The target was a DUF2653 family protein from Heyndrickxia, or possibly one domain of it. Its site combined a helix, strands and loops, with acidic side chains among hydrophobic ones. The binder was a 122-residue nanobody.

Target sequence: METLKLSEQDLINAVCMYVADQHYAYPENVMAVLTYDDDTGYGADVELNGRDLDPLTEPKLIQAIRKYLEEAYSIDPFAVSIRLEIEDQDGMVAYVD

Starting nanobody: QVQLQESGGGLVQPGGSLRLSCAASGFTIRNAYLSWVRQAPGEGREWVSDIRGPSGKTYYADSVKGRFTIARDNVKNTLYLLMDSLKSDDTAVYYCARNFGVGRKISGLVYWGQGTQVTVSS

Modelled complex:
Amino acid sequence: METLKLSEQDLINAVCMYVADQHYAYPENVMAVLTYDDDTGYGADVELNGRDLDPLTEPKLIQAIRKYLEEAYSIDPFAVSIRLEIEDQDGMVAYVD
Amino acid sequence: QVQLQESGGGLVQPGGSLRLSCAASGFTIRNAYLSWVRQAPGEGREWVSDIRGPSGKTYYADSVKGRFTIARDNVKNTLYLLMDSLKSDDTAVYYCARNFGVGRKISGLVYWGQGTQVTVSS
């Protein structure tokens, strides 16, 4: 199986779709910033219609990516592993195997 | 590709003003934490100002509060630092940088521009 690389924009889209679904809203009304912390790992700060929401923790970020893989790529989200990285040139990305 | 490019530095007299620009490509600045950092000759890097996240909340080092203003233009994907009441102590290379850290804590990978020189002569 060829490794799929999700771009930073893919990750932002995944977060926006996940948060919108959780709040019965439209993804275009969600704004997201991808984050990393040495103690808490990967995550996302999120805002809906100008109001700050609770941040996504790494487990929730991974959950958002799995849902995105199923919806956007028709990939079985439980048949793959997901690895997040911050790269020198490409920002935050995910590798899907 | 993520790229940051600073401009607008120069030579000014004490009490003068400058506006620095940082053009970003490869990411959307509204979806990022962005910082200005400066480095004086023979010194370590000093954090100057942040603009953070979707809300665009701004933060300043005590040494520049009231004199510097960080701003962004999301249409032009450009970060600015408006510097007023410049002092000789402000002489430094100014970098814009992308920060992935939560809050004001710098952690993880940070993308840097090449820097722009600001010289305040007395």

All structures and binding outcomes here were computed, and none was measured. Numbering is sequential along each chain, with no antibody scheme. Target residues are always labelled as such, and all others are the binder's.

## Candidate 1: P54F

P54, in CDR2, rested against target M31, V33 and E47. With P54F, affinity was predicted to stay about the same. Phenylalanine kept the packing against target M31 and E47, and its backbone hydrogen-bonded to that glutamate while the S55 backbone let go, perhaps an even trade. The start remained the running best.

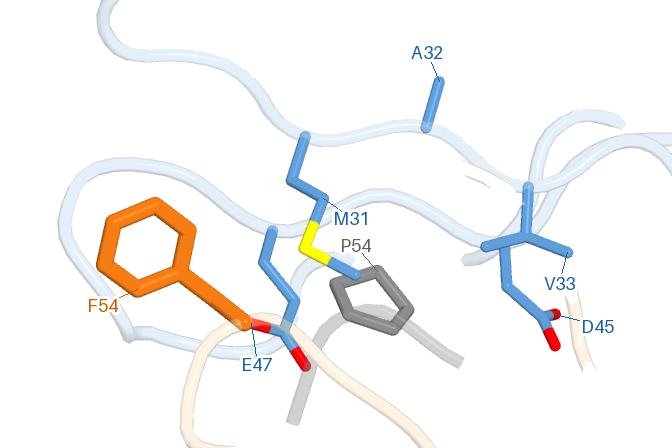
P54F, with the old side chain gray, the new one orange, and target M31, V33 and E47 among the residues in blue. The close-ups each come from a single predicted structure, whose polar contacts are dashed; the text counts only contacts that most of the models share.

## Candidate 2: Y33F

Y33, in CDR1, lay against target V33 and D45 and hydrogen-bonded to the aspartate. Y33F greatly worsened modelled binding. No reliable pose emerged, but phenylalanine lacks only the hydroxyl, which suggests that this bond mattered.

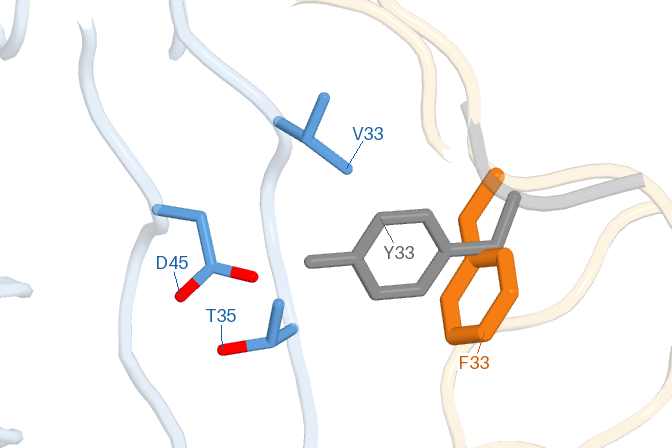
Y33F beside target V33, T35 and D45.

## Candidate 3: N31Q, P54F, V102P

N31, in CDR1, touched target I12 and hydrogen-bonded to the backbone of target A32. P54 sat on target M31, V33 and E47, and V102, in CDR3, on target T35. With all three substitutions, the nanobody was predicted to bind more tightly and became the running best.

Q31 still touched target I12 but lost the backbone bond, F54 again took over the bond to target E47, and P102 grazed target D37. These contacts did not explain the gain, and no single substitution could be credited.

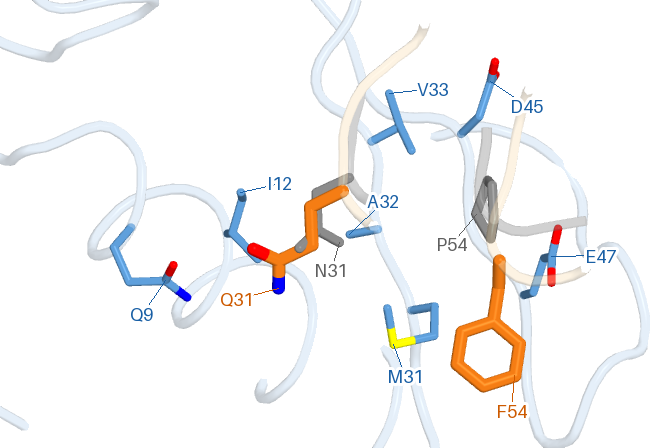
P54F and N31Q near target Q9, I12, M31 and E47.

## Candidate 4: Y111M

Y111, in CDR3, hydrogen-bonded to the backbone of target E87 and G91 and leaned on target D88 and G91. In the Y111M variant, predicted recognition improved, and the substitution was kept. Methionine retained the packing without the bonds. Elsewhere, Q31 gained a hydrogen bond to target Q9 and F54 reached target A32 and D45, so the flexible side chain may have let other loops settle.

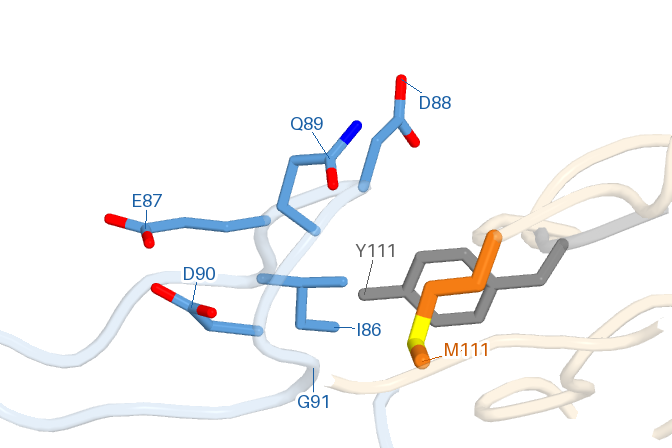
Y111M beside target E87, D88 and G91.

## Candidate 5: L109F

L109, in CDR3, had no lasting contact with the target. The L109F mutant was computed to be affinity-enhancing and became the running best. F109 made no lasting contact either, although F54 gained a backbone bond to target E47 and some packing by Y33 and F54 was lost. Any benefit was probably indirect, perhaps through the shape of CDR3.

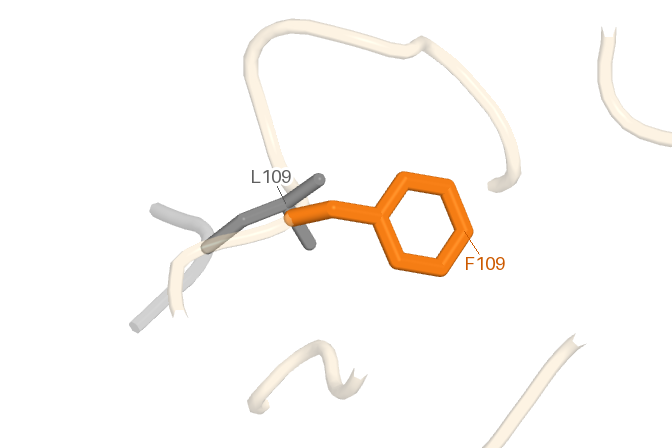
L109F, with no target residue near enough to draw.

## Candidate 6: R98T, G101Q, M111K

In CDR3, R98 formed a salt bridge with target E8, G101 brushed target T35, and M111 lay on target G91. With these substitutions, affinity was expected to fall sharply, and the binder could not be placed reliably. Threonine cannot form the salt bridge, a plausible cause, but either other change could have contributed.

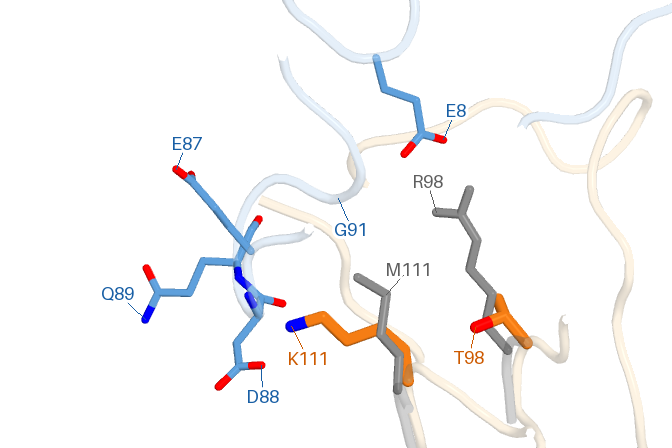
M111K and R98T near target E8, D88 and G91, with the variant laid onto the earlier design's pose.

## Candidate 7: G53Y

G53, in CDR2, only skimmed target M31 and E47. G53Y made predicted binding far worse. The tyrosine touched target V33 and hydrogen-bonded to target D45, but the bonds from Q31 to target Q9 and from F54 to target E47 disappeared. A bulky ring in place of glycine may have disturbed the loop's fit by more than its new contacts repaid.

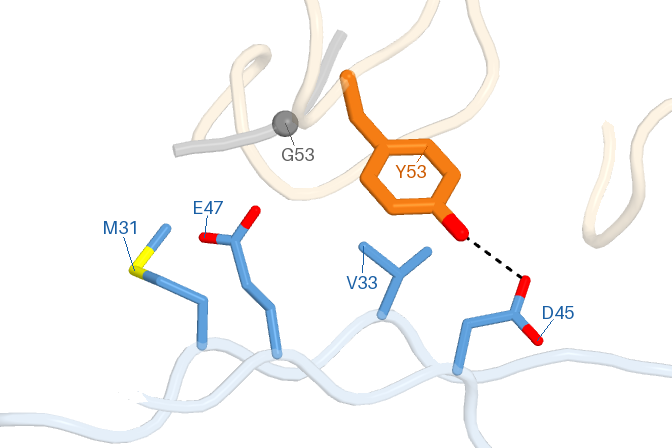
G53Y among target M31, V33, D45 and E47.

## Candidate 8: R30Y, Q31I

In CDR1, R30 grazed target M31 and V33, while Q31 hydrogen-bonded to target Q9 and touched target I12. With R30Y and Q31I, the nanobody was predicted to bind far more loosely, with no dependable pose. Isoleucine cannot make glutamine's side-chain bond, though its effect could not be separated from that of R30Y.

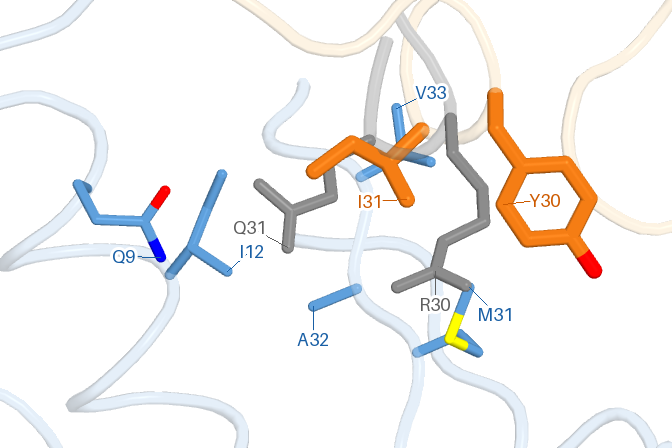
Q31I and R30Y near target Q9, I12, M31 and V33.

## Candidate 9: A32V

The binder's A32, in CDR1, lightly touched target V33. In the A32V variant, modelled recognition was poorer than in the running best. Valine only brushed target E8 and V33, but the pose shifted, breaking the hydrogen bonds from V2 to target Q89 and from Q31 to target Q9. There seemed to be little room for a branched side chain.

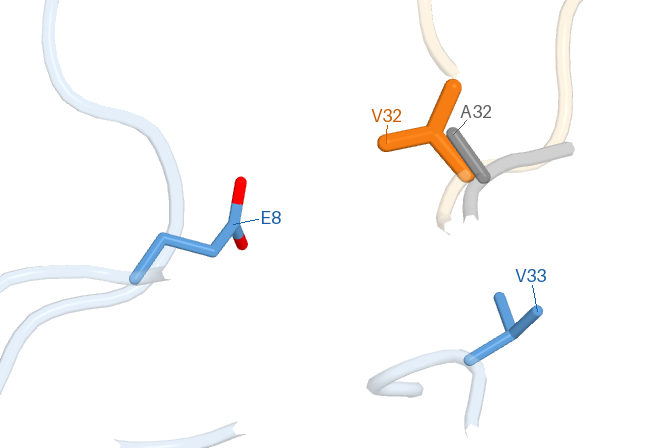
A32V beside target E8 and V33.

## Candidate 10: Y33D, F54E, R98A

Y33 contacted target V33 and D45, F54 met target M31, G50 and E47, and R98 paired with target E8. This triple mutant was computed to be strongly affinity-reducing and gave no trustworthy pose. Adding carboxylates and removing a positive charge probably set up repulsion with the acidic site, on top of the loss of aromatic packing.

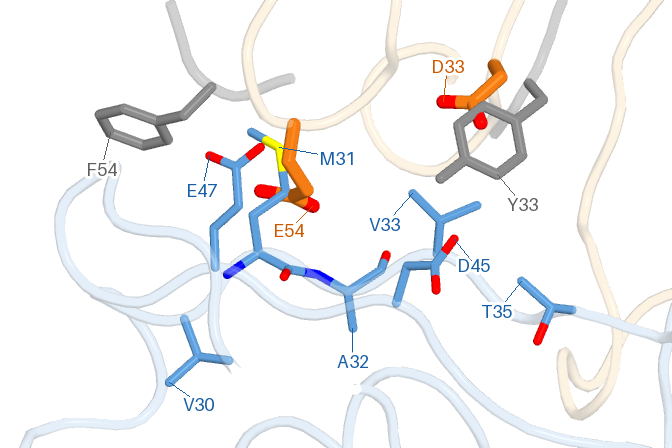
Y33D and F54E near target M31, V33, D45 and E47, with the variant laid onto the earlier design's pose.

## Candidate 11: Y33F

In the running best, Y33 still lay on target V33 and hydrogen-bonded to target D45. With Y33F in this background, affinity was predicted to drop steeply. The ring sat against target V33 and T35, but its bond was gone, as were those from Q31 to target Q9 and from F54 to target E47. Packing apparently could not replace the hydroxyl.

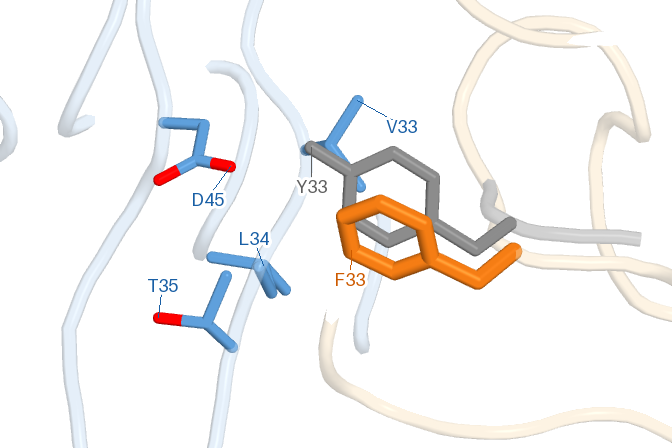
Y33F beside target V33, L34, T35 and D45.

## Candidate 12: F54Y, R98N, F100Y

F54 lay on target M31 and G50, and R98 paired with target E8. F100, in CDR3, nestled among target T35, I86, G91 and M92 and shared a backbone hydrogen bond with target Y36. Together, the substitutions greatly worsened expected binding and left the pose uncertain. The lost salt bridge, the added hydroxyls near nonpolar surfaces, or both may have been responsible.

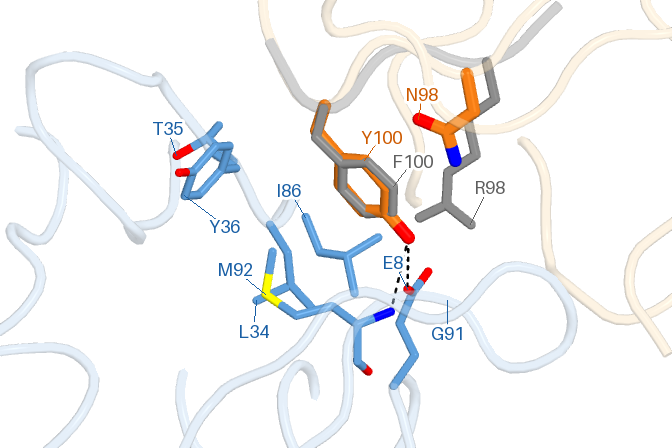
F100Y and R98N near target E8, Y36, I86 and M92.

## Candidate 13: F100K, M111H

F100 occupied the patch around target I86 and M92, and M111 rested on target G91. With F100K and M111H, the nanobody was predicted to bind much more loosely. It took a different pose, with K100 hydrogen-bonded to the backbone of target Q89 and H111 making no lasting contact. A charged lysine probably suited the hydrophobic patch poorly, though it was not tested alone.

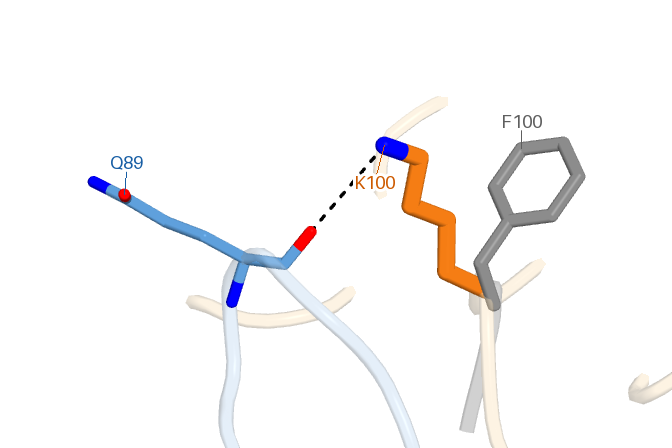
F100K near target Q89, with the old binder laid onto the new pose.

## Candidate 14: A32T, Y33H

A32 grazed target V33, while Y33 lay against that valine and bonded to target D45. In the double variant, computed recognition was far poorer than in the running best, and no pose was reliable. Threonine may have crowded position 32, and the shorter histidine may have fallen short of the aspartate.

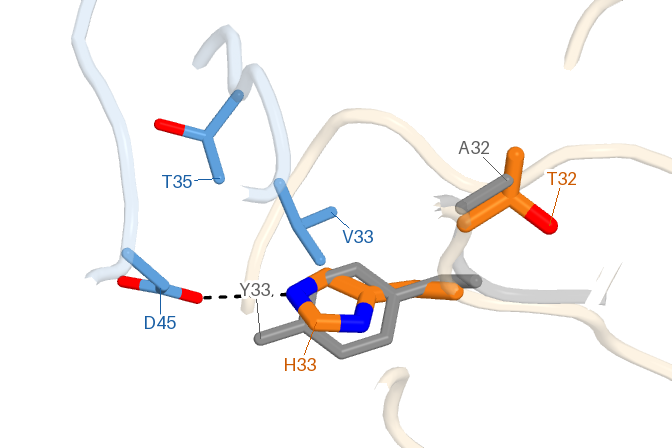
Y33H and A32T near target V33, T35 and D45.

## Candidate 15: R30K, M111Y

R30 made only glancing contact with target M31 and V33, and M111 touched target G91. This double mutant was predicted to be affinity-enhancing and became the running best. K30 settled against target M31, while Y111 lay on target D88 and G91 and regained its bonds to the backbone of target E87 and G91.

Since methionine had earlier outranked tyrosine, either the lysine supplied the gain or the preference at position 111 depended on the other residues.

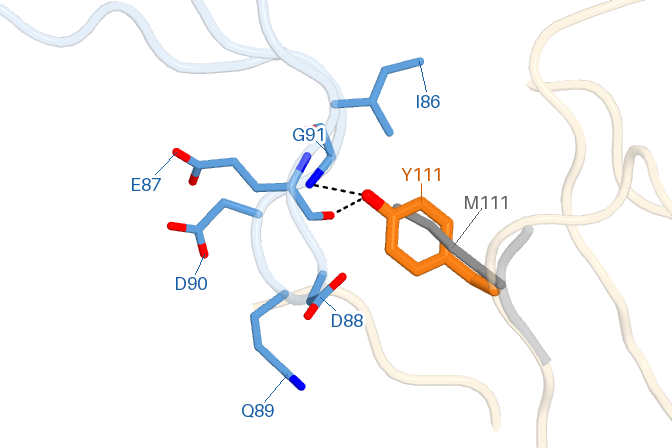
M111Y beside target E87, D88 and G91.

## Candidate 16: K30R, L34M, F100Y

K30 rested on target M31, the binder's L34 in CDR1 had no lasting target contact, and F100 sat among target T35, Y36, I86, G91 and M92. With these substitutions, affinity was expected to decrease greatly.

Neither R30 nor M34 held a target contact. Y100 kept the ring's packing and added hydrogen bonds to target E8 and the backbone of target M92, while F54 lost its bond to target E47. The new bonds may not have repaid the cost of burying a hydroxyl, though the other substitutions could also have hurt.

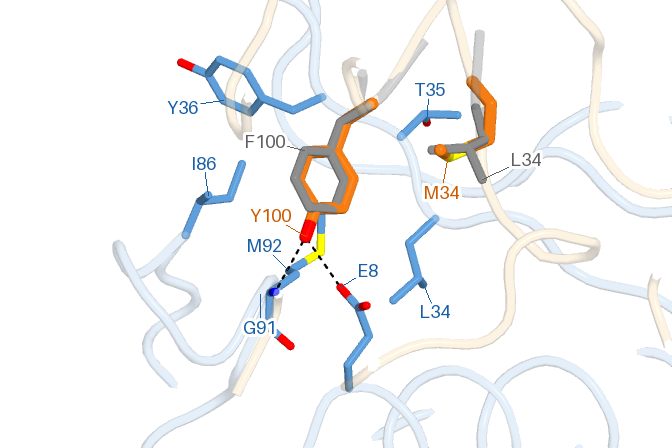
F100Y and L34M with target E8, Y36, I86 and M92.

## Candidate 17: K30R, F100Y, F109M

K30 touched target M31, F100 filled the patch by target I86 and M92, and F109 had no persistent target contact. This combination worsened modelled binding. R30 merely brushed target M31 and V33, Y100 made the same added bonds as before, M109 held no contact, and Q31 lost its bond to target Q9. K30R and F100Y, shared with the previous candidate, were both plausible causes, as was losing F109.

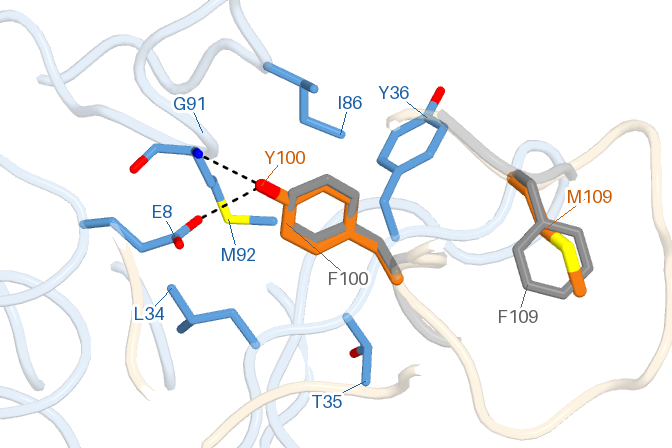
F100Y and F109M with target E8, Y36, I86 and M92.

## Candidate 18: A32L

A32 was still just in contact with target V33. With A32L, the nanobody was predicted to bind far more loosely. Leucine hardly touched target E8 and V33. F27 and F54 gained packing, but V2 lost its hold on target Q89 and Q31 its bond to target Q9. As with valine, extra bulk probably disturbed how the binder sat.

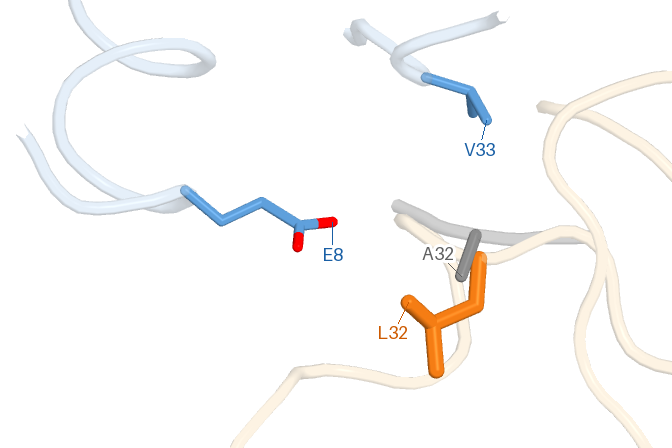
A32L beside target E8 and V33.

## The best design and what the target favors

Candidate 15 was the overall best, with predicted binding far better than the start's. It carried R30K, N31Q, P54F, V102P and L109F, with position 111 back at tyrosine.

Final sequence: QVQLQESGGGLVQPGGSLRLSCAASGFTIKQAYLSWVRQAPGEGREWVSDIRGFSGKTYYADSVKGRFTIARDNVKNTLYLLMDSLKSDDTAVYYCARNFGPGRKISGFVYWGQGTQVTVSS

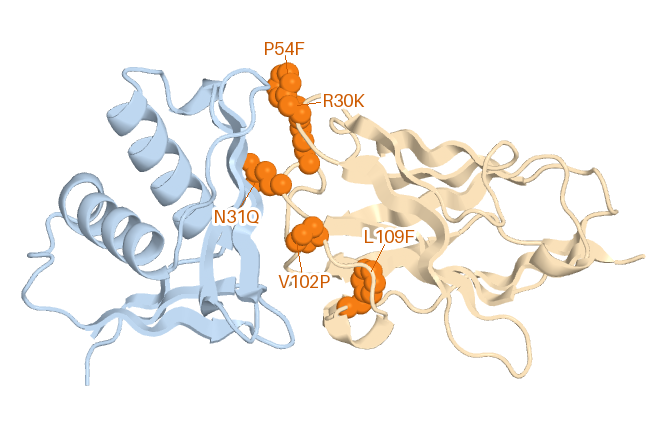
The final complex, with the target pale blue, the binder pale orange, and side chains that differ from the start as orange spheres.

The predictions favor an interface carried by tyrosine at 33, whose hydroxyl bonds to target D45, phenylalanine at 100 against target I86 and M92, and arginine at 98 opposite target E8. Of these, only position 33 was tested alone.

Around them, the favored design had lysine at 30 and phenylalanine at 54 on target M31, glutamine at 31 reaching target Q9 and I12, and the framework's V2 backbone paired with target Q89. Position 111 accepted tyrosine or methionine against target G91, and phenylalanine at 109 helped without a lasting contact.

The predictions also favor keeping positions 32 and 53 small and retaining the hydroxyl at 33. Less certainly, since these changes came in combinations, they argue against acidic residues facing target D45 and E47, removing the charge at 98, and adding a charge or hydroxyl at 100.